# Side-chain substitutions in a minibinder against a putative mismatch repair protein

The target is a putative mismatch repair protein, or possibly one domain of it: MEGYYEIKDKHPDYLLIFRKADFCEMYANDAAIASKVLNIDIRKQTHGHGQTLLMIRFPCNELDNHLTKLIRSGIRVALCE

The starting binder: NNSGKIMIIQINKVLKVAERVGAKVKKFALKNGFSDEKAEEIAQNAIDKVIKTILKLARAGVRVEDVKDESFLQ

All structures and binding effects described here come from computation rather than measurement.

Design 1. The binder takes tryptophan in place of Ile11 in its first helix and tyrosine in place of Lys52 in its second. It is predicted to bind worse than the starting design, which remains the baseline. Ile11 lies against the target's Ile71, Gly74, Ile75 and Arg76, while Lys52 hydrogen-bonds to target Asn65. The variant cannot be placed reliably, so crowding by the rings and loss of that bond are only possible explanations.

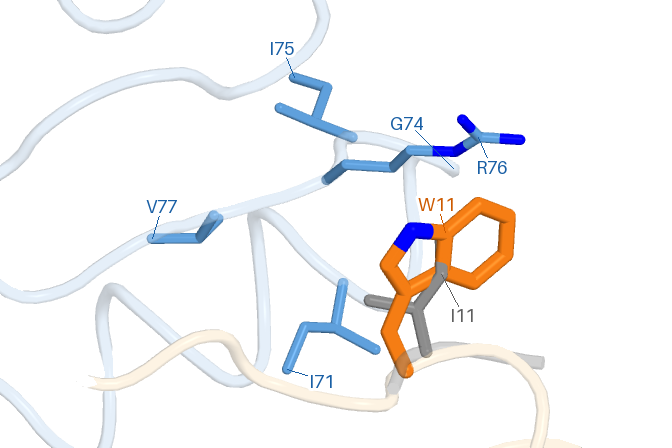
Tryptophan in place of binder Ile11 near target Ile71, Gly74 and Arg76, with the old side chain gray, the new one orange and target residues blue. The close-ups each come from a single predicted structure, whose polar contacts are dashed; some don't hold up in repeat predictions, and the text doesn't count them.

Design 2. With alanine in place of Leu15 in the first helix and glutamate in place of Asp48 in the second, predicted affinity falls. In the baseline, Leu15 touches target Ile71, and Asp48 rests on target Thr68 and forms a salt bridge with Arg72. Alanine removes nonpolar surface and glutamate carries the charge farther out. Either could matter, but the new contacts are uncertain.

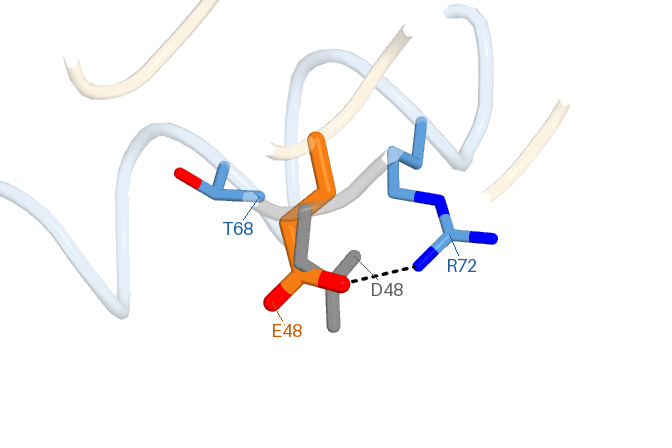
Glutamate in place of binder Asp48, beside target Thr68 and Arg72.

Design 3. Arginine in place of Ile8 in the binder's strand, together with tyrosine in place of Leu55 in the second helix, ranks lower. Ile8 normally meets target Tyr14 and Ala78, and Leu55 meets target Leu67 and Ile71. A charge or a large ring may suit these mostly nonpolar patches poorly, though there is no dependable model of the variant complex.

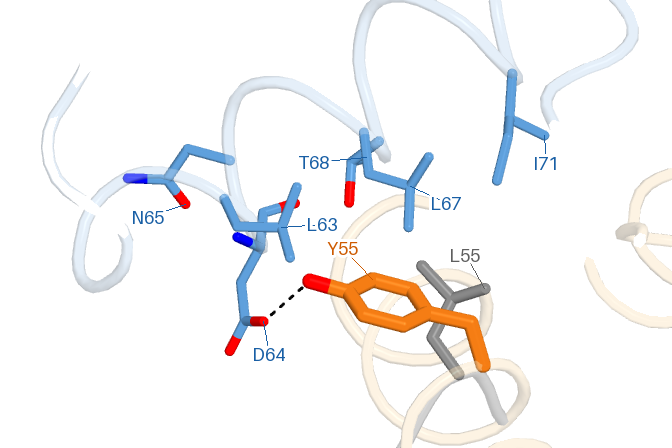
Tyrosine in place of binder Leu55, with target Leu63, Asp64, Leu67 and Ile71.

Design 4. The strand receives tyrosine in place of Lys5 and valine in place of Ile8. Predicted affinity is about the same, and neither is kept. Lys5 only grazes the target, whereas Tyr5 lies against target Glu81 and shares a backbone hydrogen bond with it. The shorter Val8 keeps target Tyr14 but loses Ala78. A gain may offset a loss, or both may matter little.

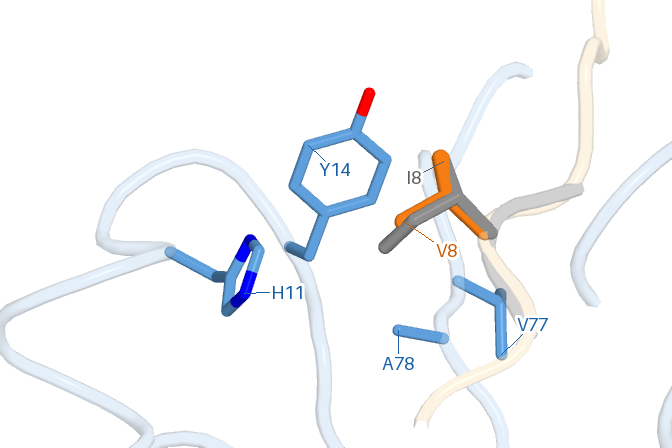
Valine in place of binder Ile8, near target His11, Tyr14 and Ala78.

Design 5. Leucine in place of Ile11, with serine in place of Gly61 in a binder loop, is expected to reduce affinity. Gly61 has no lasting contact with the target, which makes it tempting to blame leucine's different branching beside target Ile71 and Gly74. Yet glycine allows backbone turns that serine disfavors, and with the bound arrangement unresolved, either could be responsible.

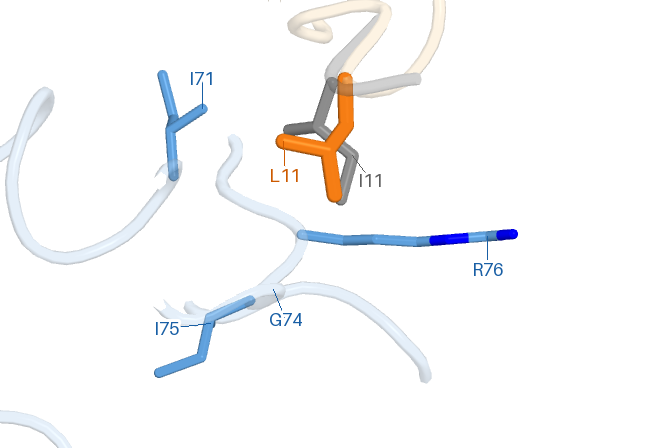
Leucine in place of binder Ile11, beside target Ile71, Gly74, Ile75 and Arg76.

Design 6. This design has tryptophan in place of Met7 in the strand and asparagine in place of Arg59 in the second helix. It is expected to be a far weaker binder. Met7 packs against target Leu79 and pairs with its backbone, while Arg59 forms a salt bridge with target Asp64. No clear binding mode emerges for the variant. Neutral asparagine cannot make that bridge and tryptophan might disturb the strand, so both attachments could suffer together.

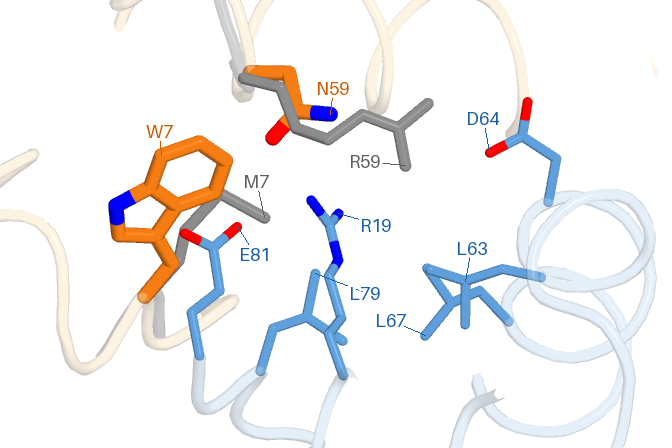
Tryptophan in place of binder Met7 and asparagine in place of Arg59, with target Arg19, Asp64, Leu79 and Glu81.

Design 7. Glutamine in place of Leu15, the only substitution here, is predicted to bind worse. Leucine offers target Ile71 a hydrocarbon surface, whereas glutamine ends in an amide that prefers water or hydrogen-bond partners. The new geometry is uncertain, but a loss of nonpolar packing, against the target or within the binder, is plausible.

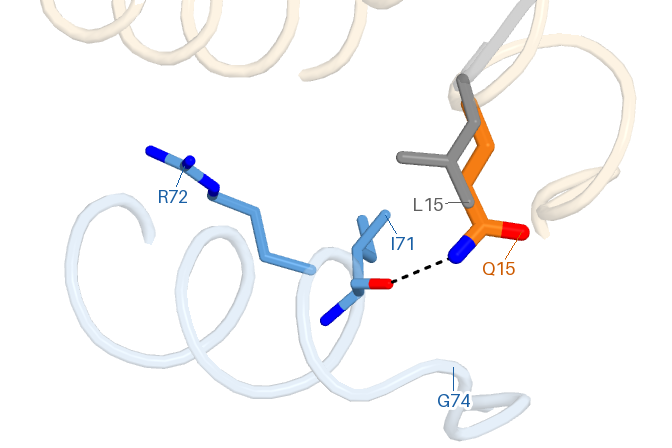
Glutamine in place of binder Leu15, near target Ile71, Arg72 and Gly74.

Design 8. With tryptophan in place of Ile47 in the second helix, the design ranks lower. Ile47 leans on target Arg72, which also hydrogen-bonds to binder Gln44 and pairs with binder Asp48. A large indole ring may not fit in this busy spot, although the variant's position is too uncertain to show a clash.

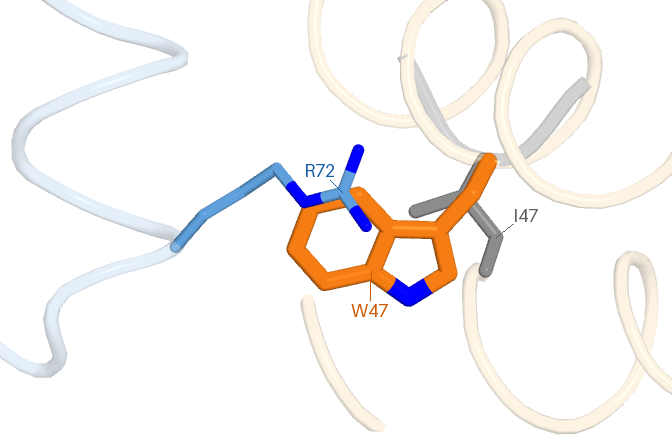
Tryptophan in place of binder Ile47 beside target Arg72, with the variant laid onto the baseline's pose.

Design 9. Proline in place of Asp48 is expected to reduce affinity. It removes the charge that pairs with target Arg72 and, lacking a backbone amide hydrogen, tends to disrupt a helix. Without a trustworthy bound structure, the effects of charge and shape cannot be separated.

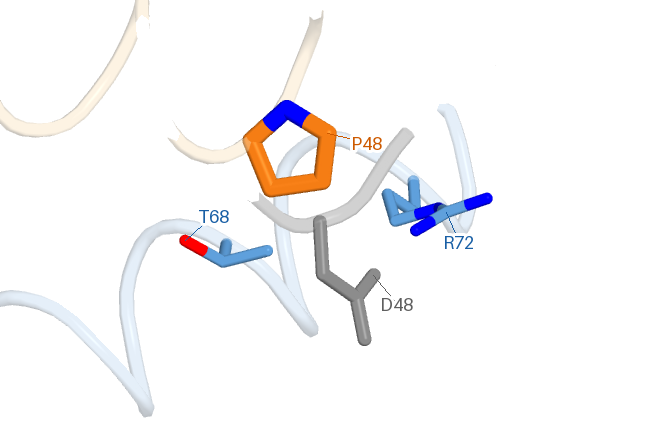
Proline in place of binder Asp48, next to target Thr68 and Arg72.

Design 10. With glutamine in place of Asp48, predicted affinity falls. Glutamine suits a helix but cannot form a salt bridge with target Arg72, and its actual contacts are unresolved. Taken with the proline and glutamate designs, this suggests a preference for a short, negatively charged side chain, though glutamate appears only alongside another substitution.

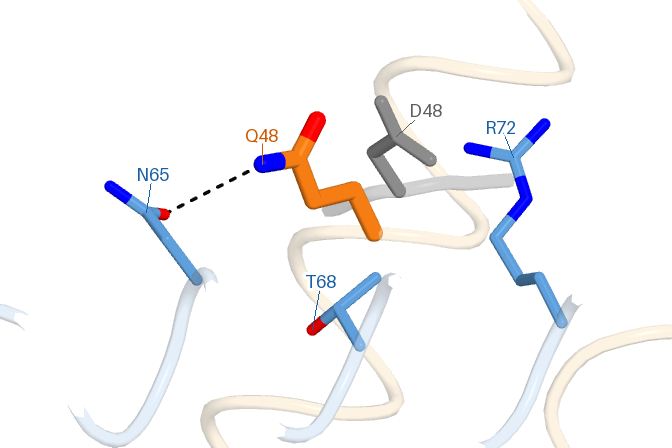
Glutamine in place of binder Asp48, with target Asn65, Thr68 and Arg72.

Design 11. Arginine in place of Ser3 in the binder's opening loop is combined with tryptophan in place of Leu15. The result is expected to be a weaker binder. Ser3 has no regular partner on the target, while Leu15 touches target Ile71. Tryptophan may fit that space less well than leucine, but the complex is poorly defined and arginine may also contribute.

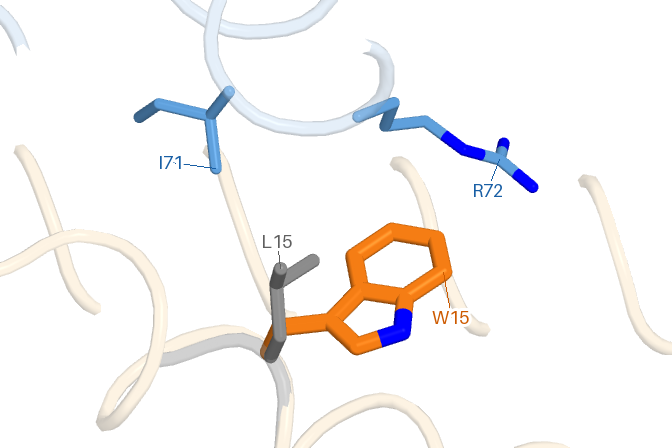
Tryptophan in place of binder Leu15 near target Ile71 and Arg72, with the variant superimposed on the baseline's pose.

Design 12. Carrying leucine in place of Lys5 in the strand and leucine in place of Ile51 in the second helix, this design is predicted to bind worse. Leu5 gains a contact with target His11, and Leu51 meets target Thr68 and Arg72 just as isoleucine does. These contacts do not explain the decline.

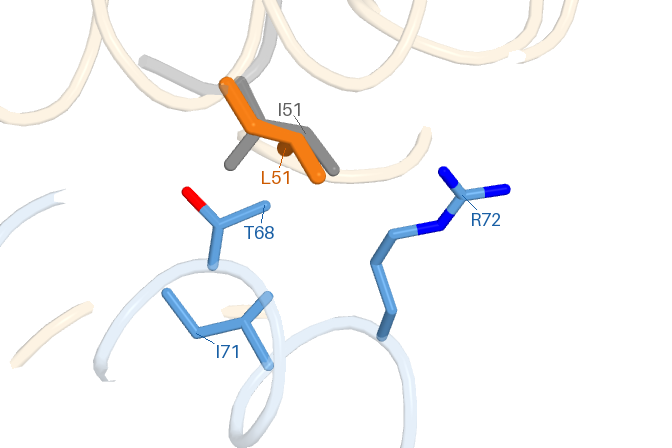
Leucine in place of binder Ile51, beside target Thr68, Ile71 and Arg72.

Design 13. Tyrosine in place of Ser3 and arginine in place of Lys52 leave predicted affinity essentially unchanged, so the starting design is still the baseline. Tyr3 reaches target Ile7, Phe18, Cys80 and Glu81, but Arg52 gives up lysine's hydrogen bond to target Asn65. Binder Ile9 and Ile11 lose touch with target Leu67 and Arg76, respectively, and binder Arg59 comes near the similarly charged target Arg19. The added packing may be cancelled by these costs.

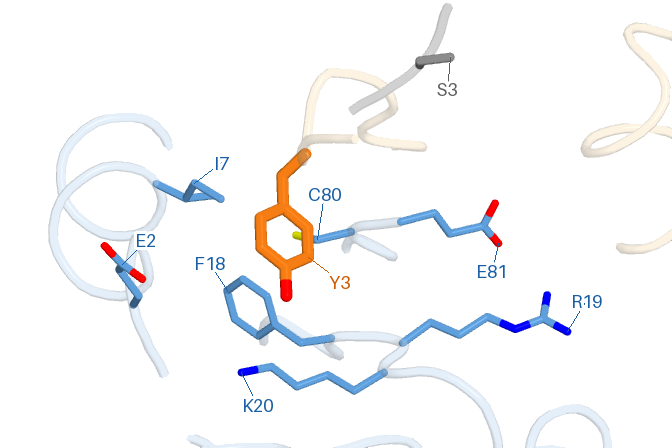
Tyrosine in place of binder Ser3 near target Ile7, Phe18, Cys80 and Glu81, with the old binder laid onto the new pose.

Design 14. With arginine in place of Ile11, predicted affinity rises sharply, and this design becomes the baseline. Arg11 still lies against target Ile71 and Gly74 but no longer against Ile75 or Arg76, and binder Ile9 loses target Leu67. The gain belongs to this lone substitution, yet those changes do not account for it. One possibility is that the site suits a flexible hydrocarbon stem with a polar tip better than the largely nonpolar isoleucine, leucine or tryptophan.

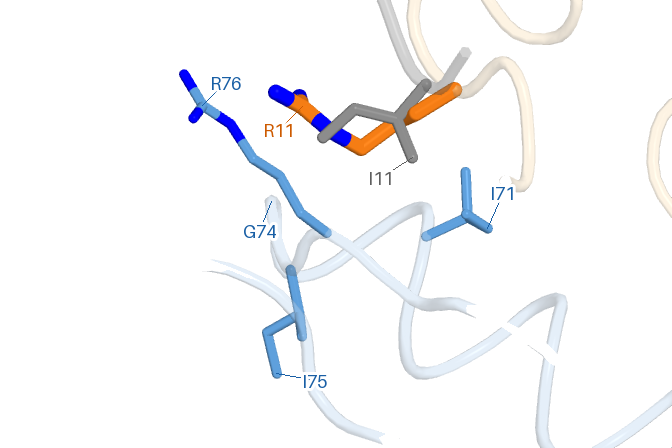
Arginine in place of binder Ile11, with target Ile71, Gly74, Ile75 and Arg76.

Design 15. The second helix takes histidine in place of Ile51 and lysine in place of Arg59. The design ranks far lower than the new baseline. There, Ile51 sits against target Thr68 and Arg72, and Arg59 bridges to target Asp64 while touching Leu63 and Leu79, despite the nearby positive charge of target Arg19. Histidine's polar ring and lysine's shorter reach could spoil this packing, but no reliable structure is available to check.

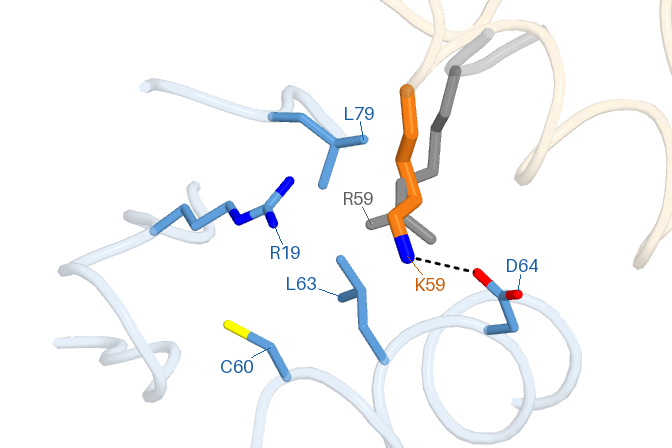
Lysine in place of binder Arg59, near target Arg19, Cys60, Leu63, Asp64 and Leu79.

Design 16. Valine in place of Ile8 together with lysine in place of Arg59 is expected to reduce affinity. Val8 preserves the contact with target Tyr14. Lys59 keeps the salt bridge to target Asp64 and avoids target Arg19, but loses the packing against Leu63 and Leu79. Since valine appears tolerated in design 4, lysine is the likelier cause, suggesting that arginine supplies useful surface as well as charge. The steeper fall in design 15 then hints at a further cost from His51.

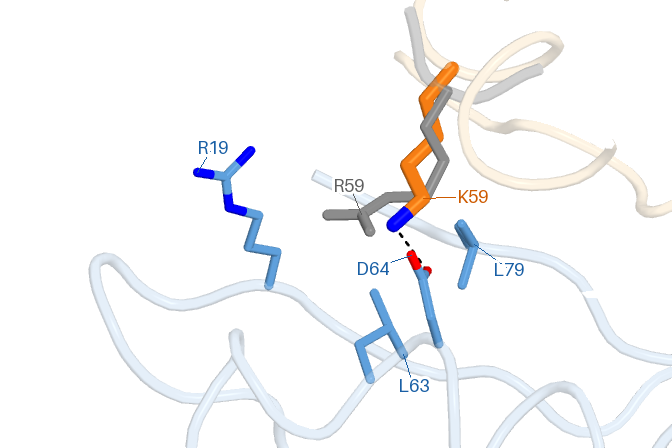
Lysine in place of binder Arg59, with target Arg19, Leu63, Asp64 and Leu79.

Design 17. The first helix receives glutamate in place of Asn12 and isoleucine in place of Val14. The design is predicted to bind better, and both join Arg11 in the baseline. Neither original residue contacts the target consistently. Ile14, one carbon larger than valine, now reaches target Ile71, while Glu12 brushes target Arg76, where opposite charges might help. Packing around target Ile71 also shifts, with binder Ile51 gaining contact as Ile9 and Leu15 recede. Either substitution, or both, could be responsible.

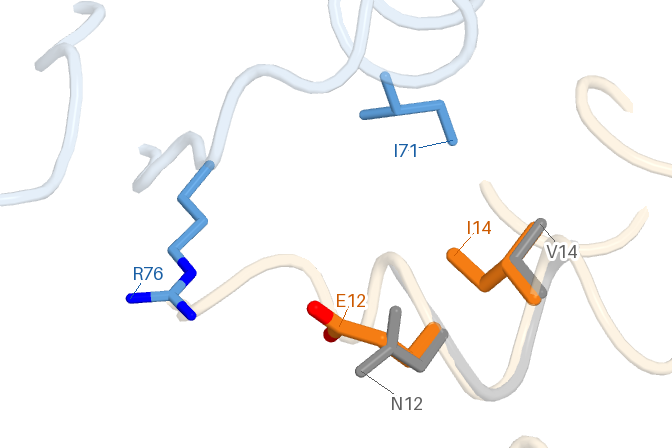
Isoleucine in place of binder Val14 and glutamate in place of Asn12, with target Ile71 and Arg76.

Design 18. With tyrosine in place of Asn2 in the opening loop and tyrosine in place of Leu55, the design ranks lower. Unlike asparagine, Tyr2 settles against target Ile7, Phe18 and Cys80. Tyr55 keeps target Leu67 and adds Leu63 and Asp64, but Asp64 loses its salt bridge to binder Arg59 and its contact with binder Lys52. At target Ile71, binder Ile9 and Leu15 return while Ile14 withdraws. The ring at position 55 may displace interactions worth more than the added packing.

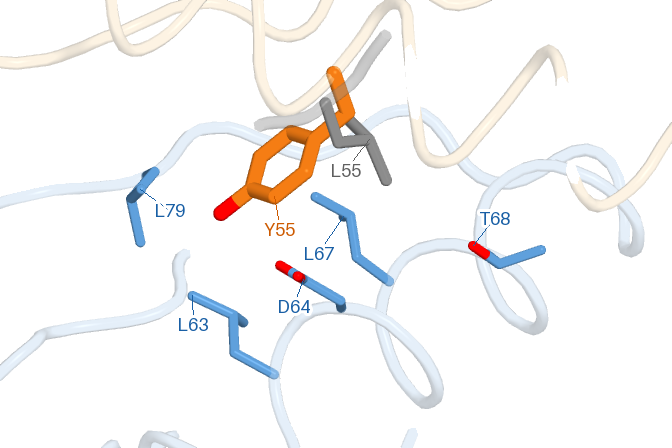
Tyrosine in place of binder Leu55, among target Leu63, Asp64, Leu67, Thr68 and Leu79.

Design 19. Phenylalanine in place of Leu15 and methionine in place of Leu55 are expected to give a far weaker binder. Phe15 presses against target Ile71 and Arg72, which Leu15 only skims in this baseline, and Met55 retains target Leu67. Meanwhile, binder Ile47 loses target Arg72 and binder Lys52 loses target Asp64. The ring may disturb the arrangement around Arg72, although methionine could share the blame and the contacts only partly explain so large a fall.

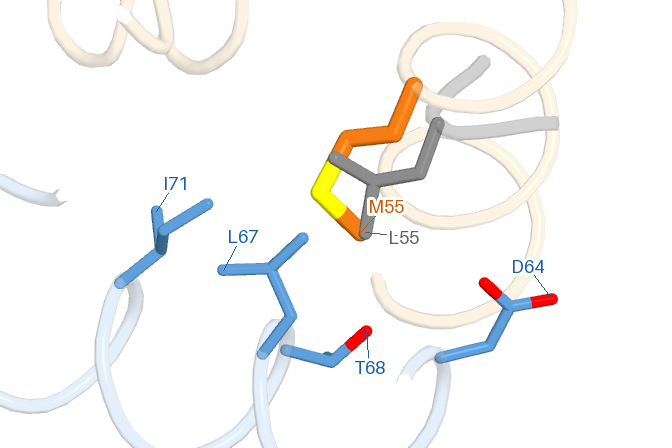
Methionine in place of binder Leu55, near target Asp64, Leu67, Thr68 and Ile71.

The best design overall is design 17, which carries arginine in place of Ile11, glutamate in place of Asn12 and isoleucine in place of Val14. It is predicted to bind far better than the start, and its interface is modelled with confidence.

Its sequence: NNSGKIMIIQREKILKVAERVGAKVKKFALKNGFSDEKAEEIAQNAIDKVIKTILKLARAGVRVEDVKDESFLQ

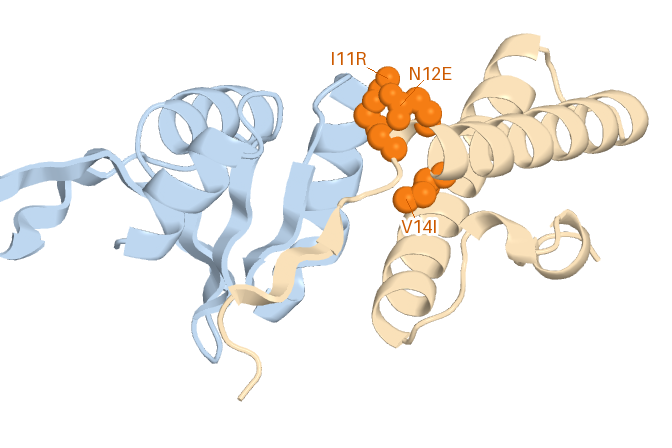
The whole final complex, with the target pale blue, the binder pale orange and the substituted side chains Arg11, Glu12 and Ile14 as orange spheres.

The predictions favor a binder that pairs with the target's terminal strand and covers the neighboring helix. In the final model, binder Lys5, Met7 and Ile9 make backbone hydrogen bonds to target Glu81, Leu79 and Val77, respectively. Medium-sized nonpolar side chains at binder positions 6 to 9 add packing, including Ile6 against target Ile7 and Ile8 against target Tyr14.

In the binder's first helix, the clearest preference is for arginine at position 11. In the final model it touches target Ile71 and Gly74 and hydrogen-bonds to the backbone of Ile71, which may help explain its advantage. Glu12 and Ile14 are favored as a pair, and leucine is best retained at position 15, where designs with smaller, polar or aromatic residues all rank lower.

In the second helix, the predictions favor aliphatic side chains at positions 47, 51 and 55, facing the target surface formed by Leu67, Thr68, Ile71 and Arg72. Matched polar partners flank them: binder Gln44 and Asp48 for target Arg72, binder Lys52 for target Asn65, and binder Arg59 for target Asp64.

The predictions argue against removing the binder's charge at position 48, replacing its Arg59, or putting rings at its positions 7, 11, 15, 47, 51 and 55, although much of that evidence comes from paired substitutions. Designs that add aromatic contacts from the opening loop show no net gain. Preserving the close fit and charge pairing along the target helix appears to count for more than touching additional surface.